# Mutational analysis of a minibinder against a Rhodococcus RidA family protein

The target was a RidA family protein from Rhodococcus.

Target sequence: MDEMRMSPFTPVATPLAPRMPESFSQGIVANGFVFSSGSVGIDPETGQREENFKEEVVRAIDNLEAVLKVAGSRLSAVVKTTCYLTDMELFSEFNEAYQSRVTVPLPSRTTVQTGLVGDLRFEIEAIALVVA

Starting binder sequence: LSEEERLFLAWVRENPDFVERAQRGLAAALRRVGDWAEETGNAKAAAEVVVTAFEQFYAKLMRQFESDRAAARKRQQ

Predicted starting complex, target first:
Amino acid sequence: MDEMRMSPFTPVATPLAPRMPESFSQGIVANGFVFSSGSVGIDPETGQREENFKEEVVRAIDNLEAVLKVAGSRLSAVVKTTCYLTDMELFSEFNEAYQSRVTVPLPSRTTVQTGLVGDLRFEIEAIALVVA
Amino acid sequence: LSEEERLFLAWVRENPDFVERAQRGLAAALRRVGDWAEETGNAKAAAEVVVTAFEQFYAKLMRQFESDRAAARKRQQ
């Protein structure tokens, strides 16, 4: 812990979101910002993806929020999101679920179509302000 | 109590299976937090993560309550 505070950035971790600690940090705090890894709609207890697509989006954002909170941030402090979809026909459902979770002022957003790991359909990463 | 709060509490009593599943999810999350706190030795971070686990539990109940309430209003139109 003390060694990490002397580095240019501070990793954060929470058991309330999926983690792969040998490969990457769930989030990094640097210069008053939080940089999250991509969050996906997997139950951190079971490793299972949500079957319903809107639930997959909500779960991914809940996992992101858990990382933000341990970093001294919150969902309302997010300034930028990058959203990844495997199929643009999912855009309307994605947008509905996304809007149910984000708050004003809305973060800036990029949405792209791309392949994702396994059977995932959605992934989100964020840049947020540290507020605590 | 406000009308919203009264309706939510009634919904909780009327949906014991959903609430029990959510409670089991909370218990599993708290067990993971305890294991993680022991592994890392970081009791302060664990306390903050516990708060998040409870917030997630209440948010899950609230989202389902609001969904059921919206469906019920639609059936009455």

All structures and effects described here came from computational prediction, and binding was never measured.

## 1. Candidate A29P, R32P, V33E, R63E

Applied to the starting design, the first baseline, A29P, R32P, V33E and R63E caused a large decrease in predicted affinity. The candidate could not be placed reliably on the target. In the baseline, R32 on binder helix 2 had joined two target loops, hydrogen bonding to the backbone of P15 and forming a salt bridge with E45. Binder V33 had rested on target P15, while R63 on helix 3 had paired with target D62. Proline lacks the amide hydrogen that a helix needs, so the mutations probably distorted helix 2 besides removing these interactions.

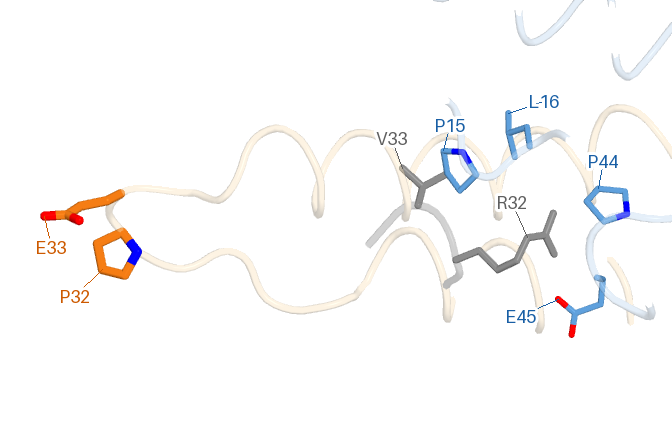
R32P and V33E, laid onto the baseline pose near target P15, L16, P44 and E45, with old side chains in gray, new ones in orange and target residues in blue. In every panel, a dashed line is a polar contact in that particular model; only those that persist from model to model count as bonds in the text.

## 2. Candidate W36R, E39Q

Predicted affinity decreased sharply with W36R and E39Q, both on helix 2. No dependable binding arrangement emerged. Binder W36 had lain against target P15, and E39 had formed a salt bridge with target R19. An aromatic face suits a proline ring, whereas arginine offers less nonpolar surface and, with E39 neutralized, may have been repelled by R19.

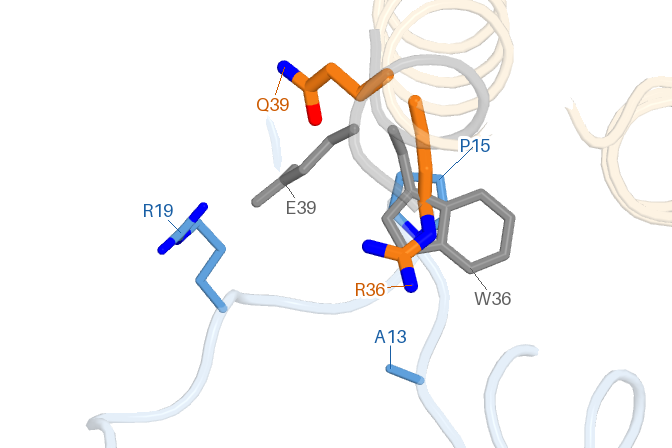
W36R and E39Q beside target A13, P15 and R19.

## 3. Candidate R32E, R63N

The pair R32E and R63N also produced a large decrease in predicted affinity. The binder's position was again uncertain. Glutamate could not donate the hydrogen bond that R32 had made to target P15, and it would face the like charge of target E45. Asparagine at binder position 63 could not preserve the salt bridge with target D62. Either loss may have contributed.

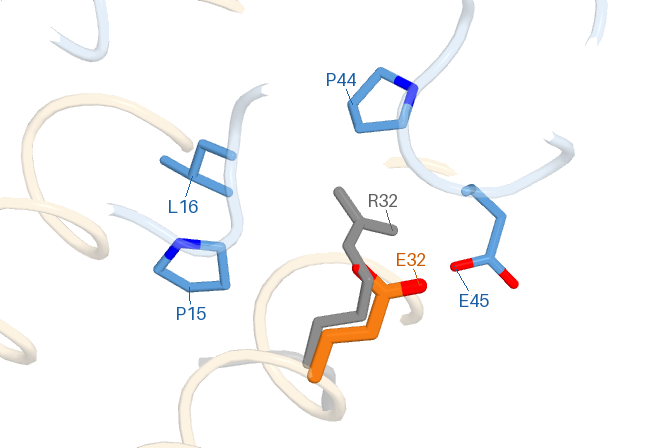
R32E, laid onto the baseline pose near target P15, L16, P44 and E45.

## 4. Candidate A29F, R32E, E55R

With A29F, R32E and E55R, predicted affinity decreased steeply. The model found no convincing complex. Both of the binder's charge reversals replaced an attraction with a probable repulsion, since R32 had paired with target E45, and E55, on helix 3, with target K69. Binder A29 had only grazed target L16, and there may have been too little room for phenylalanine. The starting design remained the baseline.

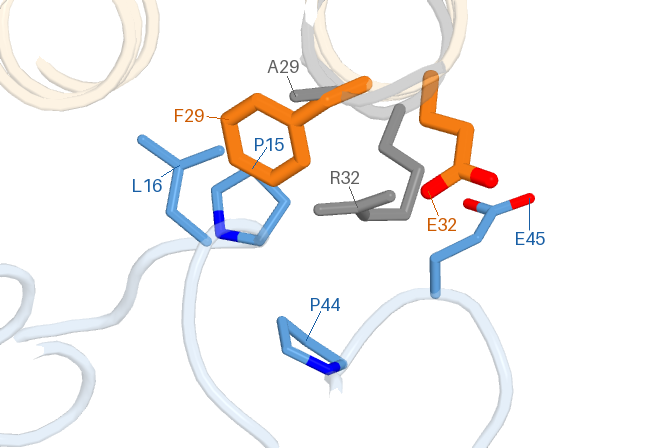
R32E and A29F, laid onto the baseline pose near target P15, L16, P44 and E45.

## 5. Candidate E48I, V49N, F57M

Three mutations on helix 3, E48I, V49N and F57M, increased predicted affinity. Binder E48 had made no lasting contact, whereas isoleucine reached target K69 and V70, a helical surface suited to an aliphatic side chain. Binder N49 gave up valine's contact with target P15 but kept that with L16 and added a hydrogen bond to T14. Position 57 stayed out of the interface. Elsewhere, binder W36 gained contact with target A13, and A53 drew away from target L16.

The added nonpolar contact and the hydrogen bond were both plausible sources of the gain. All three mutations entered the baseline.

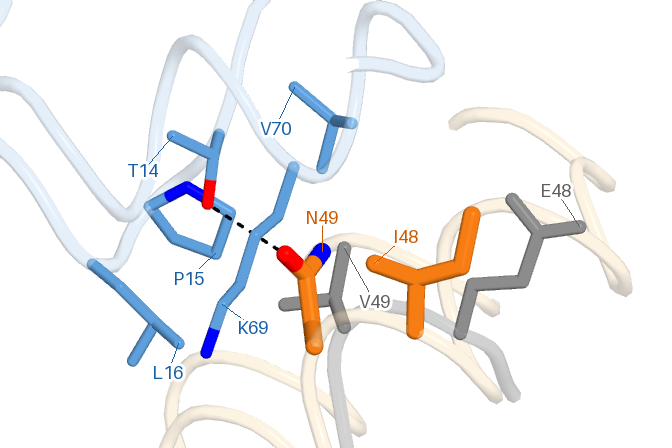
V49N and E48I with target T14, P15, L16, K69 and V70.

## 6. Candidate A28H, R32V, E55D, Q56H

A large decrease in predicted affinity followed A28H, R32V, E55D and Q56H. Several of the resulting contacts looked favorable: binder H28 hydrogen bonded to target E45, H56 met target D62 and hydrogen bonded to E65, and D55 retained the salt bridge with target K69. Binder V32, however, merely leaned on target P15, without arginine's backbone hydrogen bond or its salt bridge to E45. The histidines apparently could not compensate, although the mutations were not tested separately.

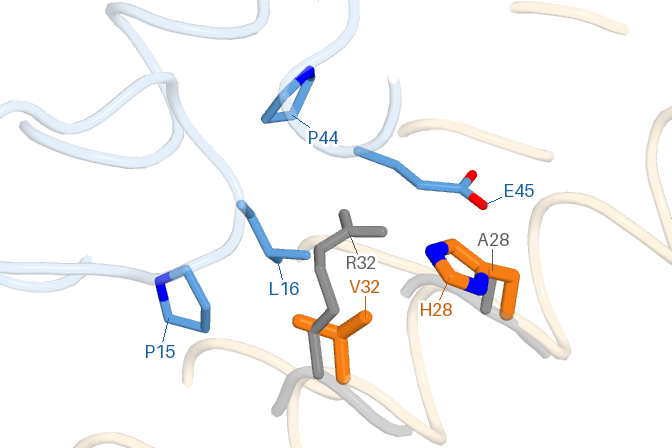
R32V and A28H with target P15, L16, P44 and E45.

## 7. Candidate I48M, A53L, E55L, Q56D

Predicted affinity decreased greatly when I48M, A53L, E55L and Q56D were combined on helix 3. The binder shifted on the target. Its M48 only brushed target V70, and L55 lost the salt bridge to target K69, which paired with D56 instead. Binder L53 contacted target L16, but V33, N49 and T52 all lost that residue, while W36 and N49 made new contacts around target A13 and T14. The larger side chain at position 53 may have displaced its neighbors from L16.

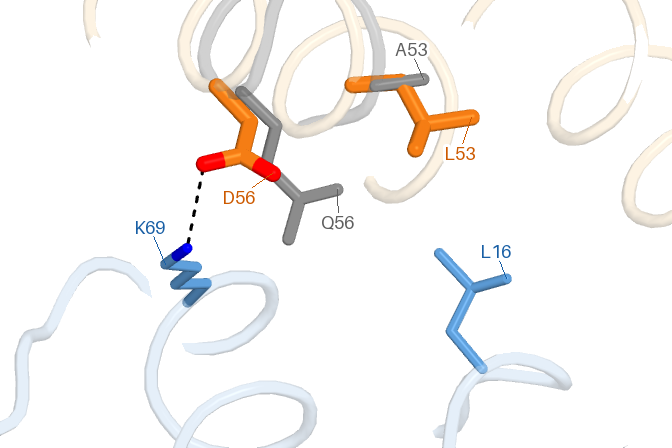
Q56D and A53L near target L16 and K69, with the old binder laid onto the new pose.

## 8. Candidate R32V, A53N, R63E

The combination of R32V, A53N and R63E decreased predicted affinity severely. It yielded no trustworthy placement, so any explanation rested on the baseline structure. Binder V32 could not make arginine's polar links to target P15 and E45, N53 would bring a polar amide beside nonpolar target L16, and E63 would confront acidic target D62.

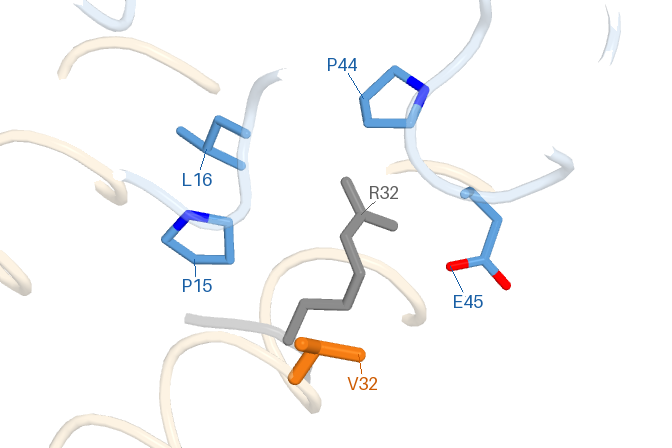
R32V, laid onto the baseline pose near target P15, L16, P44 and E45.

## 9. Candidate A10Q, G25E, Q56M, M62R

Predicted affinity increased with A10Q, G25E, Q56M and M62R. The clearest change was at binder position 56, where glutamine had only skimmed the target and methionine lay across target E65, A66 and K69. Its flexible, nonpolar chain could cover the alanine and the aliphatic portions of the charged residues. Binder E25 approached target R59 only lightly, and positions 10 and 62 remained outside the interface.

Neighboring contacts also adjusted. Binder R32 reached target P44, A53 returned to L16, and T52 exchanged A66 for V70, while W36 lost target A13 and I48 lost K69. M56 was a likely contributor, though its effect was not isolated, and all four mutations were carried forward.

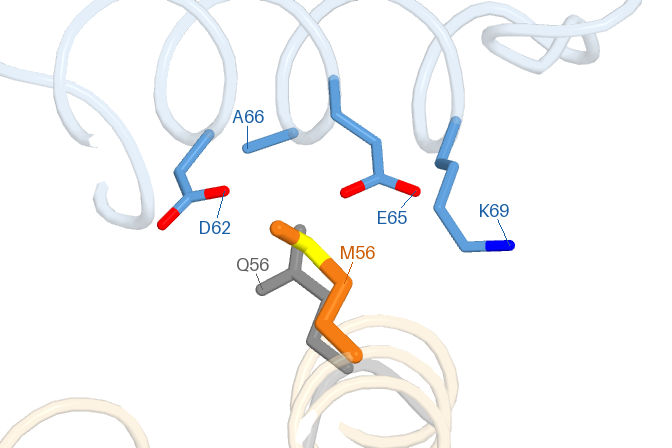
Q56M near target D62, E65, A66 and K69, with the old binder laid onto the new pose.

## 10. Candidate V51E, T52V

V51E and T52V, adjacent on helix 3, increased predicted affinity further. Binder V52 touched the same target residues as threonine had, L16, K69 and V70, and position 51 engaged the target in neither form, so the contact pattern did not explain the gain. Valine resembles threonine in shape but has a methyl in place of the hydroxyl, which may have suited this largely nonpolar site. This candidate became the baseline.

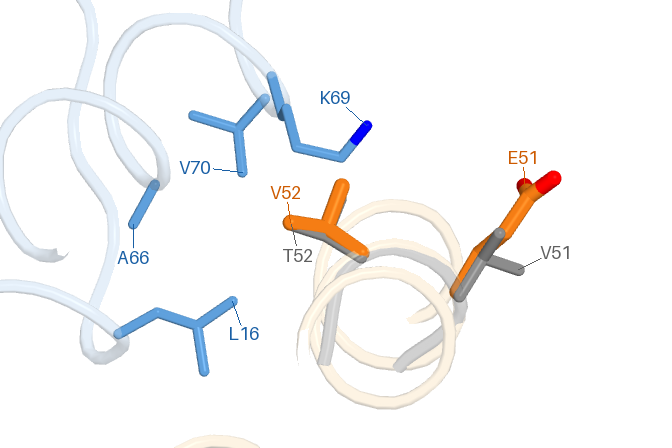
T52V and V51E with target L16, A66, K69 and V70.

## 11. Candidate I48D, N49M, V52T, M56Q

Together, I48D, N49M, V52T and M56Q decreased predicted affinity. Binder D48 and T52 both lost target V70. Binder M49 reached target T14, P15 and V70, but without asparagine's hydrogen bond, and Q56 traded methionine's broad contact for a hydrogen bond to the backbone of target D62. Binder V33 and R63 also left target P15 and R101, respectively. A new salt bridge from binder R31 to target E45 came with like-charge approaches, of binder E25 to target D43 and binder K60 to target R59. The result was consistent with a need for nonpolar cover over the target helix.

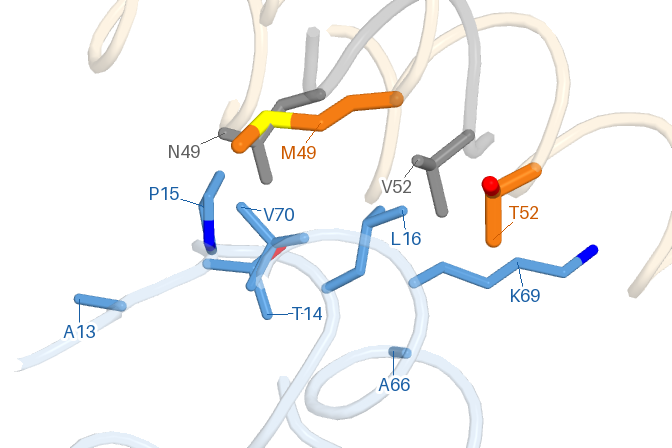
N49M and V52T with target A13, T14, P15, L16, A66, K69 and V70.

## 12. Candidate E39Q, R63I

Although it carried only E39Q and R63I, this candidate showed a large decrease in predicted affinity. Binder E39 no longer had a persistent partner in this baseline, and glutamine found none. Binder R63 now lay against target R101 despite their like charges, and isoleucine kept that contact. The contacts therefore did not account for the loss. Arginines can stack through their flat guanidinium groups, which isoleucine cannot do, but this explanation remained conjecture.

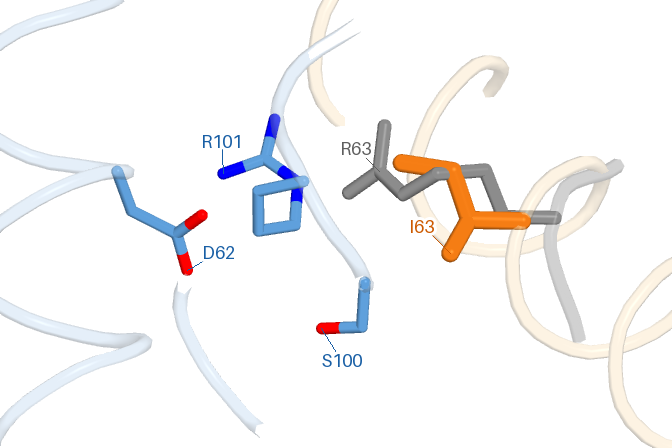
R63I with target D62, S100 and R101.

## 13. Candidate E25D, N49R, M56L, R63K

Introducing E25D, N49R, M56L and R63K decreased predicted affinity by a wide margin. The complex could not be modelled with confidence. The least conservative mutation, N49R, put a long, charged side chain where a small amide had bonded to target T14 beside L16, and crowding there was plausible. The other mutations kept their chemical class but altered reach or shape near target R59, A66 and R101, and could not be discounted.

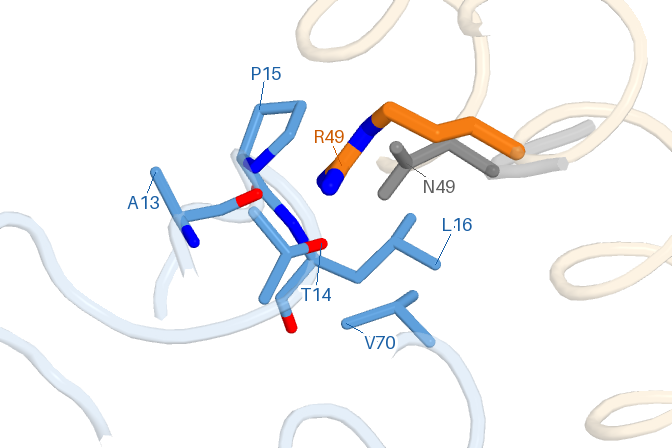
N49R, laid onto the baseline pose near target A13, T14, P15, L16 and V70.

## 14. Candidate E25Y, A28I, R32L

Predicted affinity decreased after the helix 2 mutations E25Y, A28I and R32L. Binder Y25 made no sustained contact, and I28 touched target E45 as alanine had. Binder L32 also lay against E45, but lacked the salt bridge, the hydrogen bond to target P15 and the contact with P44. Binder N49 lost target L16. New salt bridges joined binder R31, E39 and K60 to target E45, R19 and D62, respectively, and may have softened the loss of R32.

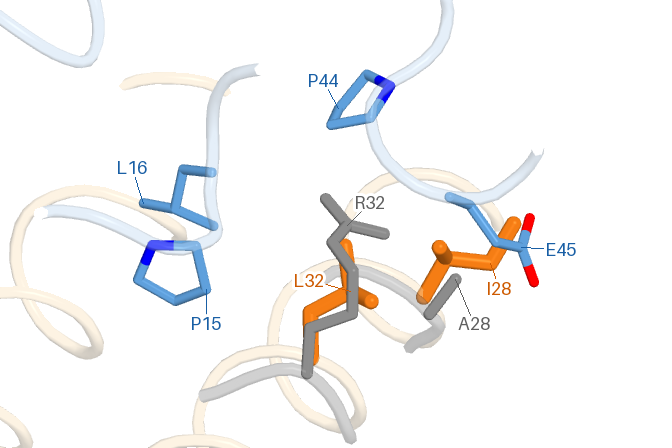
R32L and A28I with target P15, L16, P44 and E45.

## 15. Candidate M56I, R63E

The mutations M56I and R63E led to a decrease in predicted affinity. Binder I56, shorter than methionine and branched near the backbone, retained target A66 and K69 but missed E65. Binder E63 made only marginal contact with target R101 despite their opposite charges, suggesting that charge matching was insufficient there. A salt bridge from binder R31 to target E45 appeared again without restoring the predicted affinity.

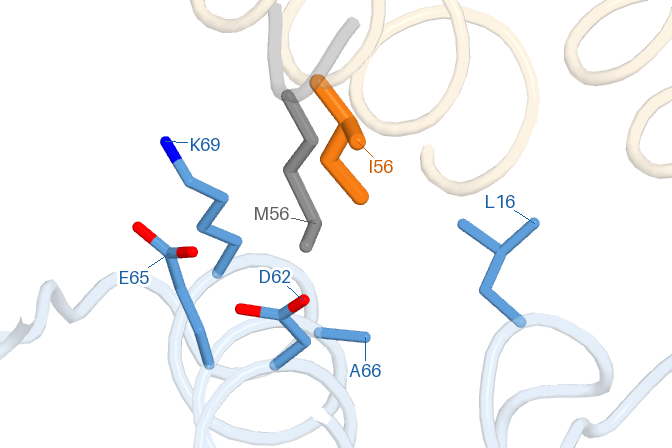
M56I with target L16, D62, E65, A66 and K69.

## 16. Candidate A29M, M56L, R63T

For A29M, M56L and R63T, the decrease in predicted affinity was large. Binder M29 made fuller contact with target L16, but A28 lost target E45 and V33 lost P15, as though the added bulk had pushed helix 2 away. Binder L56 covered target E65 and A66 but not K69, and T63 scarcely reached target S100 and R101. Like isoleucine, leucine spanned only part of the surface that methionine had covered.

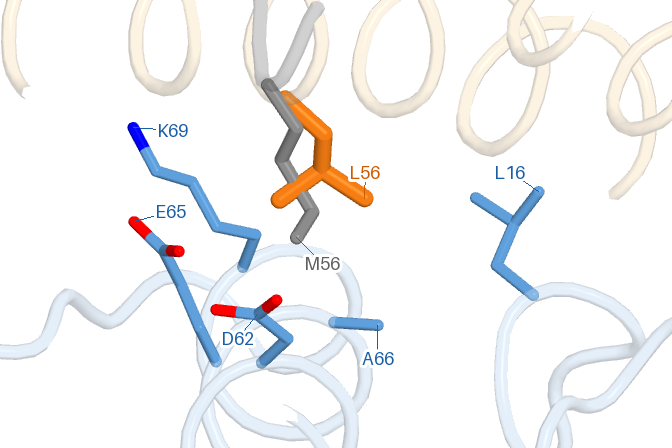
M56L with target L16, D62, E65, A66 and K69.

## The final design and the target's preferences

Candidate 10 was the best design overall, combining E48I, V49N and F57M with A10Q, G25E, Q56M and M62R, and then V51E and T52V. Its interface was modelled confidently, and its predicted affinity was far higher than that of the starting design.

Final binder sequence: LSEEERLFLQWVRENPDFVERAQRELAAALRRVGDWAEETGNAKAAAINVEVAFEMMYAKLRRQFESDRAAARKRQQ

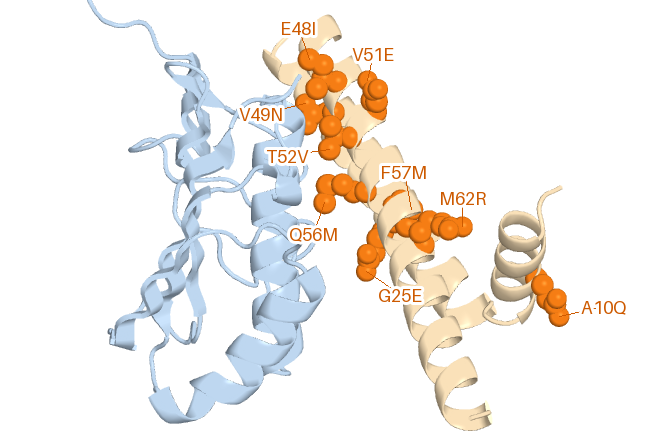
The final complex, with the target in pale blue, the binder in pale orange and side chains that differ from the start as orange spheres.

The predictions favored a binder that enclosed target P15 and L16 with nonpolar side chains, supplied by V33, W36, V52 and a small A53. Polar groups secured the surrounding loops: binder R32 linked the backbone of target P15 to E45, and N49 hydrogen bonded to target T14. Along the target helix bearing E65, A66, K69 and V70, the preferred arrangement was aliphatic I48 and V52, a long, flexible M56, and an acidic E55 paired with target K69. Arginine was also favored at binder position 63, beside target R101, although the reason was unclear.

Because mutations were always made in groups, these preferences were inferences about individual positions. On that basis, the predictions argued against replacing binder R32 or R63, placing proline in helix 2, adding bulk at positions 29 and 53 beside target L16, or substituting shorter or more polar side chains for M56.